# Designing a minibinder for the glycine cleavage system H protein

The target is the glycine cleavage system H protein from an unclassified Nitrosomonadales bacterium.

Target sequence: MRTINELKFSQDHVWLAHIDSNKYHLGITDFAQDLLGDIVFVDIKLNVAIPPNSPLGIIESVKTASDIVSPANIKVIGLNPLIEKSPETINDKPYETWICEITLDSDVEIDNLLNYEHYLDLIKE

Starting binder: SEEEKREIYEEVKKPLIKELVKGFQEVRKVRNELSEGEFREKLQEVWEGFQESLEEVEEALNN

Nothing here was measured in a lab: all structures and binding effects are computed predictions.

## The strand around target F41 and D43

What does R31S/L43V do to the starting binder? Predicted binding is far weaker. Binder R31, on helix 1, forms a salt bridge with target D43, while binder L43, on helix 2, rests against target F41. Serine has no charge and valine has less reach, so either could explain why the model cannot place this mutant reliably.

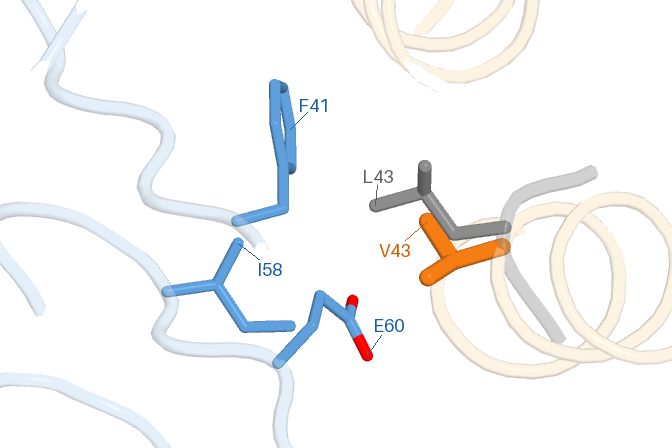
L43V near target F41, I58 and E60, with the old side chain in gray, the new one in orange and target residues in blue. Each close-up shows one of several predicted models, with close polar atoms joined by dashes; a bond that most other predictions lack is treated as absent in the text.

How does F24L/L43I fare? Computed binding drops sharply, and the docking becomes uncertain. The ring of binder F24, on helix 1, covers target V40, F41 and E60, with binder L43 also meeting F41. Both replacements are still hydrophobic, which suggests that size and shape matter on this patch.

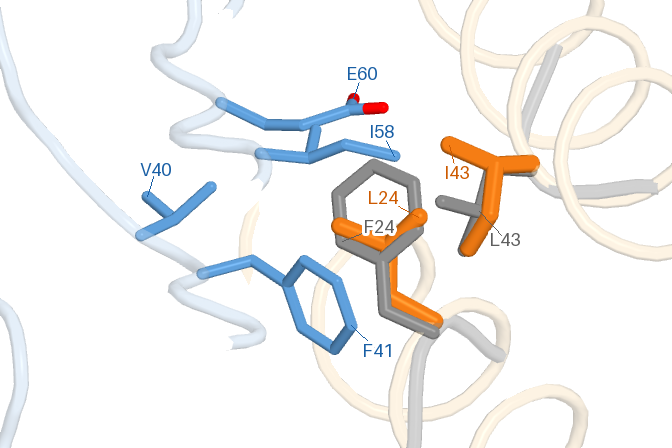
F24L and L43I beside target V40, F41, I58 and E60.

What about L20F/R31M? By the model, it is much less likely to bind, and no dependable complex emerges. Binder L20 only grazes target V40, so a ring there may be hard to accommodate. Methionine keeps much of the length of binder R31 but lacks the charge that pairs with target D43.

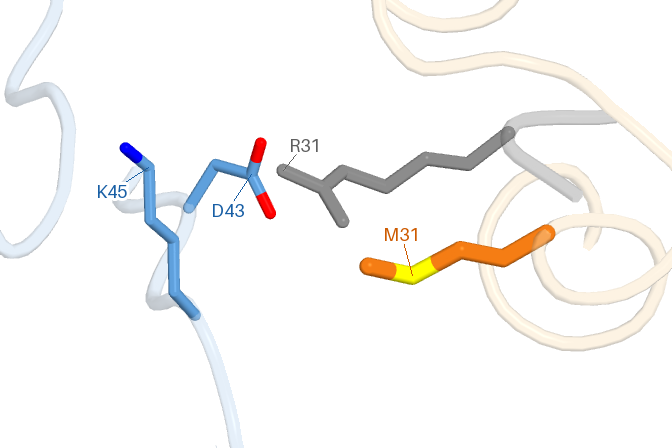
R31M near target D43 and K45.

## The loop around target V62

What happens with F50E/Q51M on helix 2? Predicted binding is much weaker, with no trustworthy placement. In the parent, binder F50 leans on the side chain of target V62, and binder Q51 hydrogen bonds to its backbone. Glutamate is a poor partner for a nonpolar valine, and methionine cannot replace the amide's hydrogen bond.

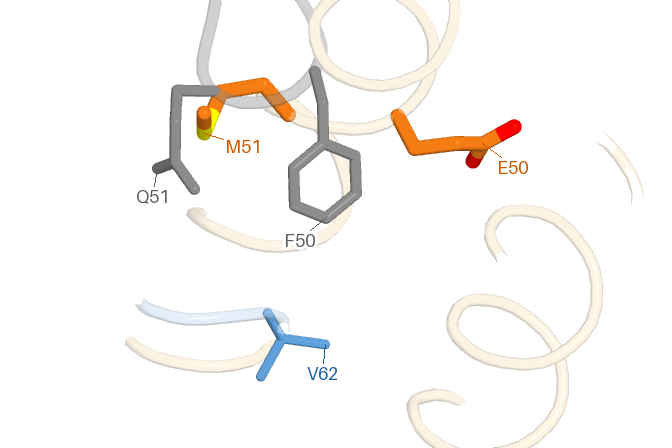
F50E and Q51M around target V62.

## Between target F41 and E60

How does the model respond to F24Y/R28M? Computed binding goes down steeply, and the binder's position is left unresolved. Tyrosine adds a hydroxyl to the ring that covers target V40, F41 and E60. Binder R28, also on helix 1, lies along target F41 and hydrogen bonds to the backbone of V42. Methionine could plausibly supply the packing, but not that bond.

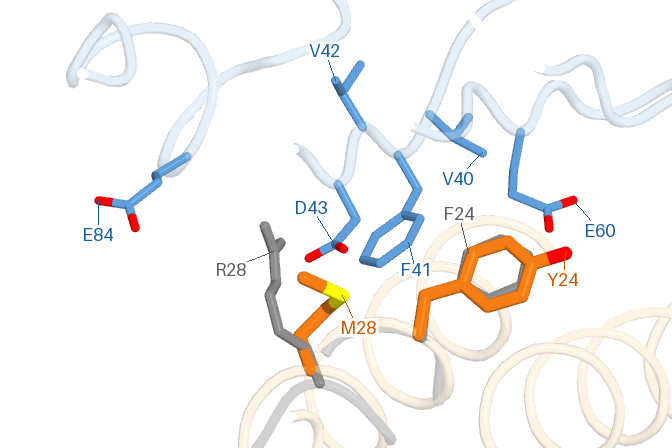
F24Y and R28M, laid onto the parent's pose, near target V40, F41, V42 and E60.

What comes of R28Q/W47R? Predicted binding is stronger, and this mutant becomes the parent. Binder Q28 stays against target F41 but hydrogen bonds to D43 instead of the V42 backbone. On helix 2, W47 had bonded to the backbone of target S61 and leaned on K63, whereas R47 forms a salt bridge with target E60 and rests against T64. Both new residues engage acidic side chains, a plausible source of the gain, though their shares cannot be separated.

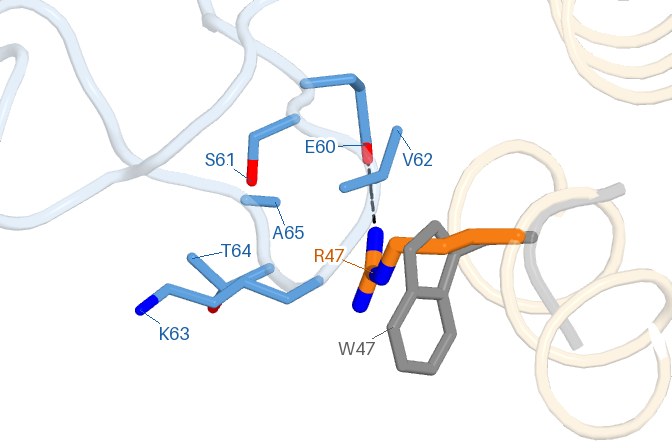
W47R beside target E60, S61, K63 and T64.

Where does F24R/R47Q lead? Computed binding goes down. Binder R24 takes over the salt bridge to target E60 while lying against V40 and F41, and binder Q47 settles on target V62 and bonds to its backbone.

The whole binder also shifts. Its Y9 and K14 reach target D92, and its I17 meets target D38. However, binder Q28 and R31 let go of target D43, and binder E36 loses a salt bridge with target K45. The new contacts apparently do not repay those losses.

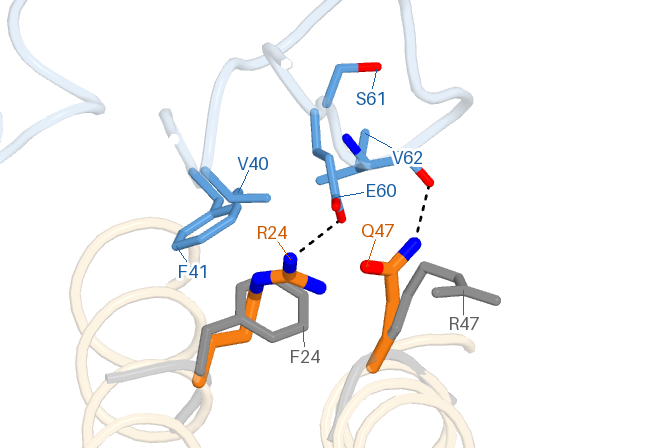
F24R and R47Q near target V40, F41, E60 and V62, with the old binder laid onto the new pose.

## Target K45 and the flanks of the interface

What is the effect of E36L/L43M? The mutant is less likely to bind, by the model. Binder L43 sits against target I58 in this parent, while M43 reaches F41 and E60, and binder R47 gains contact with target K63. Near the start of helix 2, L36 finds no lasting partner. Losing the glutamate's salt bridge with target K45 may outweigh the repacking.

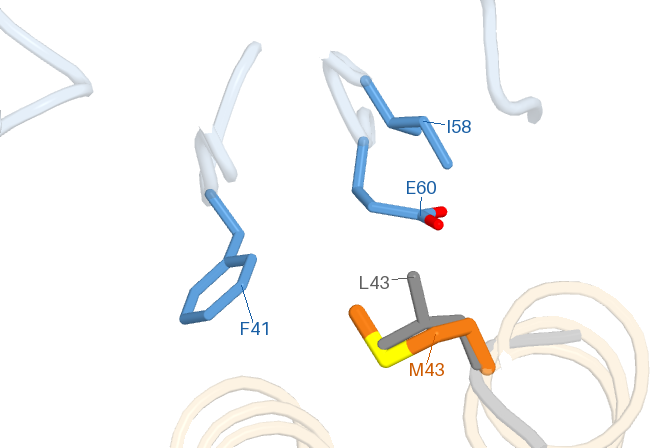
L43M among target F41, I58 and E60.

And I17S/E36I? Predicted binding is far weaker. Binder I17, on helix 1, gives up its hydrophobic contact with target V62, binder E36 gives up target K45, and neither replacement holds on to the target. Binder L20 now meets target V62, and binder L43 meets F41 and E60, but this seems too little to replace two widely separated anchors.

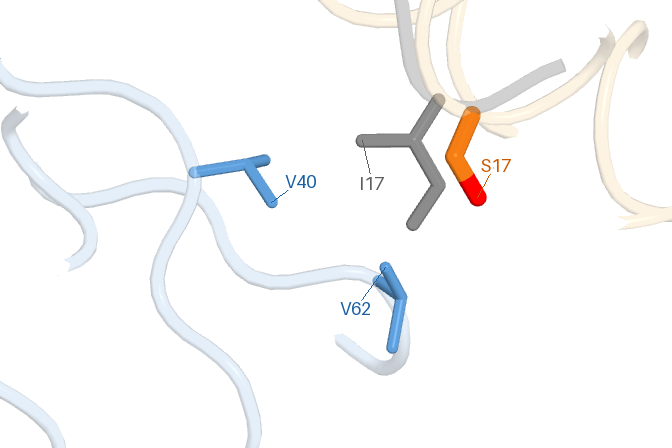
I17S near target V40 and V62.

How does Q25N/R47N compare with the parent? Computed binding falls. Binder position 25, on helix 1, only brushes target F41 with either amide. Binder N47 hardly reaches target E60 and S61, where arginine had a salt bridge to E60 and contact with T64. Binder L43 and F50 gain contact with target F41 and V62 respectively, but the bridge from binder E36 to target K45 disappears. Asparagine is probably too short for position 47.

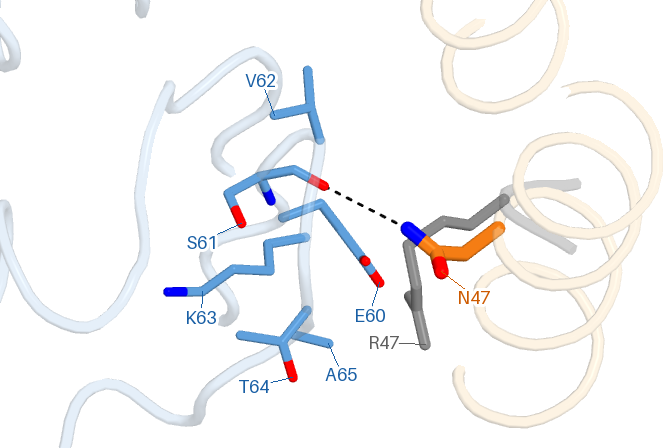
R47N facing target E60, S61 and T64.

What does Q25G/E36R change? Predicted binding weakens. Binder R36 lies against target P55 instead of pairing with K45, whose positive charge it now shares. Binder R47 picks up target K63, and G25 stays at the fringe of target F41. The charge reversal is a likely cost, although glycine may also loosen helix 1.

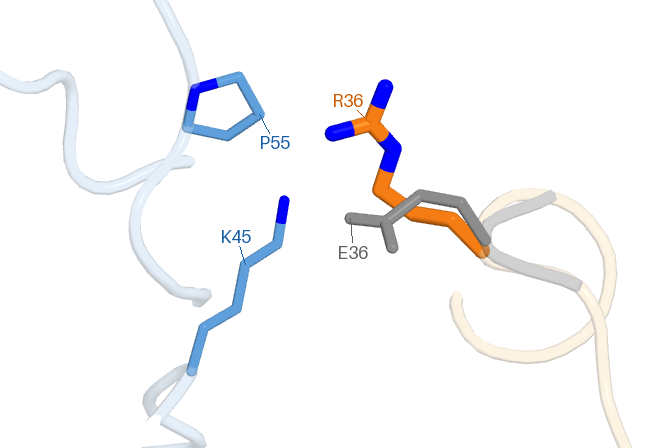
E36R near target K45 and P55.

What of K13L/L20S, both on helix 1? The model finds it much less likely to bind and gives no reliable arrangement. Binder K13 and L20 only skim target D38 and V40 respectively, so their contacts do not explain so large a drop. Leucine 20 might help hold the binder's own helices together.

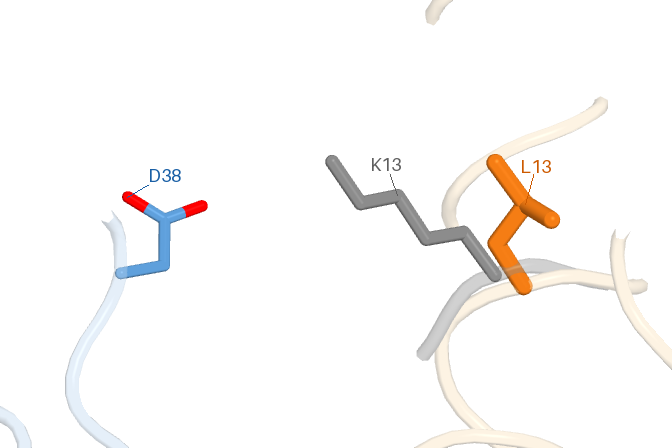
K13L, laid onto the parent's pose, near target D38.

## The strands bearing target F41, I58 and D67

What follows from Q25R/E41R? Computed binding goes up, making this the new parent. Binder R25 lies against target F41, which glutamine only brushed, probably because arginine's long stem offers the ring more surface. Binder F50 also regains contact with target V62. Binder position 41, on helix 2, has no persistent partner before or after. Still, the added positive charge could suit this acidic target, so neither mutation can take sole credit.

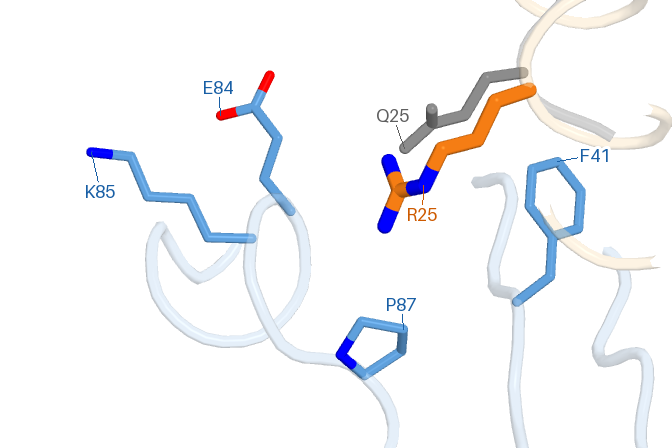
Q25R with target F41, E84, K85 and P87.

How does K13V/R40K turn out? Predicted binding is weaker. On helix 2, binder R40 both rests on target I58 and forms a salt bridge with D67, while lysine keeps only the bridge. Binder V13 also loses a faint contact with target V62. Arginine's broad, flat tip may provide packing that charge alone cannot.

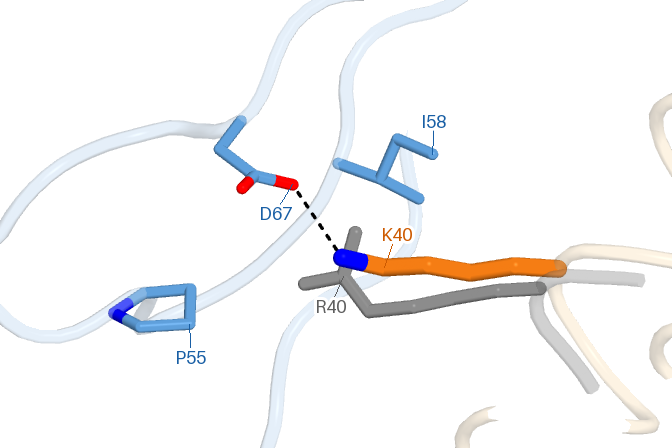
R40K near target P55, I58 and D67.

## Target D43 and the stretch from E60 to T64

What happens with Q28E/R47V? Computed binding plunges, leaving no credible docked structure. Glutamate puts a negative charge where binder Q28 hydrogen bonds to the acidic target D43. In this parent, binder R47 pairs with target E60, rests on T64 and bonds to the backbone of S61, V62 and T64. Valine's short, nonpolar side chain can make none of those polar bonds.

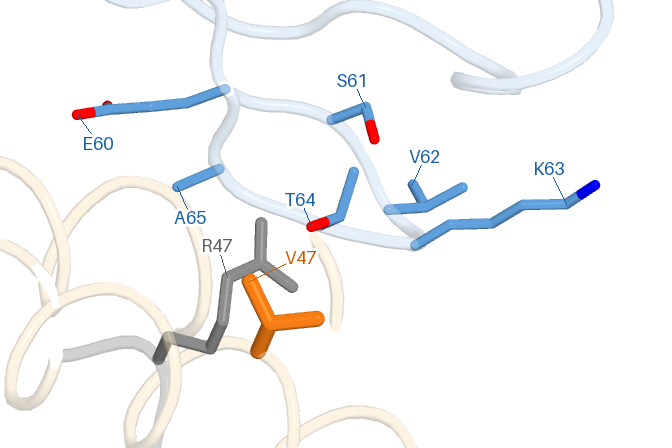
R47V facing target E60, S61, V62 and T64.

How about Q28W/F39N? By the model, binding is far less likely, and the placement is unreliable. Tryptophan may crowd the spot where binder Q28 meets target F41 and D43. Meanwhile, a small polar asparagine replaces binder F39, the helix 2 ring that covers target D43 and I58.

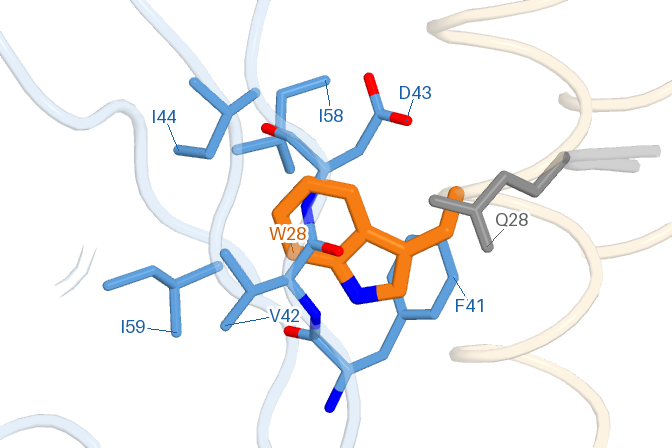
Q28W, laid onto the parent's pose, near target F41, D43 and I58.

Where does E36D/R47Q leave things? Predicted binding is essentially unchanged, and the parent stays. Binder D36 preserves the salt bridge with target K45. Binder Q47 hydrogen bonds to target E60 and the S61 backbone, while binder Q51 picks up the V62 backbone. A positive charge at position 47 therefore seems dispensable when a polar side chain can still reach. In the earlier F24R/R47Q, the glutamine sat differently and the whole binder had moved.

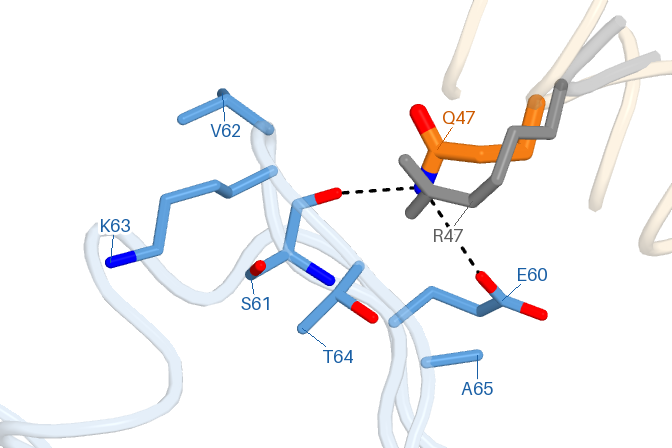
R47Q beside target E60, S61 and V62.

What does L20F/Q28Y do? Predicted binding is much weaker, and the model settles on no convincing complex. Binder L20 has only a glancing contact with target S61, while tyrosine puts a bulky ring where binder Q28 fits against target F41 and D43. Crowding at either site is possible, since every mutant with a new ring at position 20 or 28 fares badly.

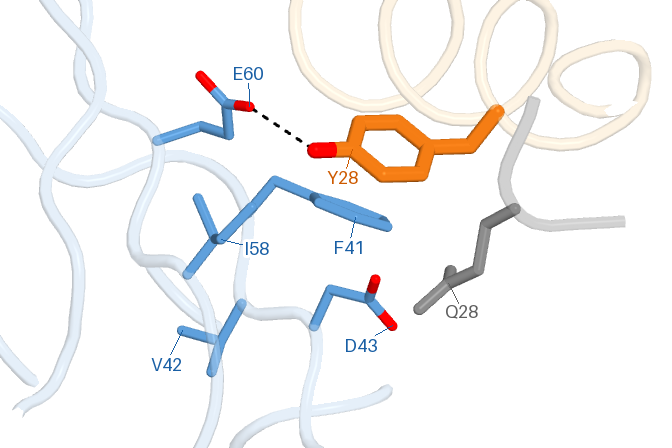
Q28Y near target F41, V42, D43 and I58.

## What this target wants

The best design carries Q25R/R28Q/E41R/W47R. Its predicted binding is far stronger than the starting binder's, and its interface is modelled with confidence.

Final binder: SEEEKREIYEEVKKPLIKELVKGFREVQKVRNELSEGEFRRKLQEVREGFQESLEEVEEALNN

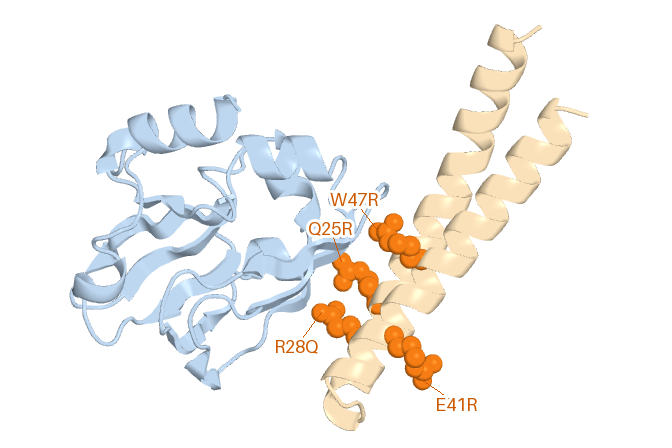
The final complex, with the target in pale blue, the binder in pale orange and the side chains that differ from the start as orange spheres.

Every mutant changes two positions, so preferences at individual sites are inferences. The predictions favor a well-fitted cover for the target's hydrophobic side chains. Binder F24, L43, Q28 and the stem of R25 surround target F41. Binder V21 covers target V40, I17 and F50 cover V62, and F39 and R40 cover I58.

Around that core, the predictions favor complementary polar groups. Target D43 takes an arginine at binder position 31 and a glutamine at 28. Target K45 takes an acid at 36, either glutamate or aspartate, and target D67 takes an arginine at 40. Target E60 and the neighboring backbone call for a long hydrogen bond donor at 47, either arginine or, in a suitable setting, glutamine.

The changes to avoid, by the model, are short side chains at binder position 47, rings or a negative charge at 28, loss of the acid at 36, and polar replacements for I17, F39 or F50. Even conservative swaps at F24 and L43 appear only in mutants with weaker predicted binding, and L20 is best left alone despite how little it touches the target.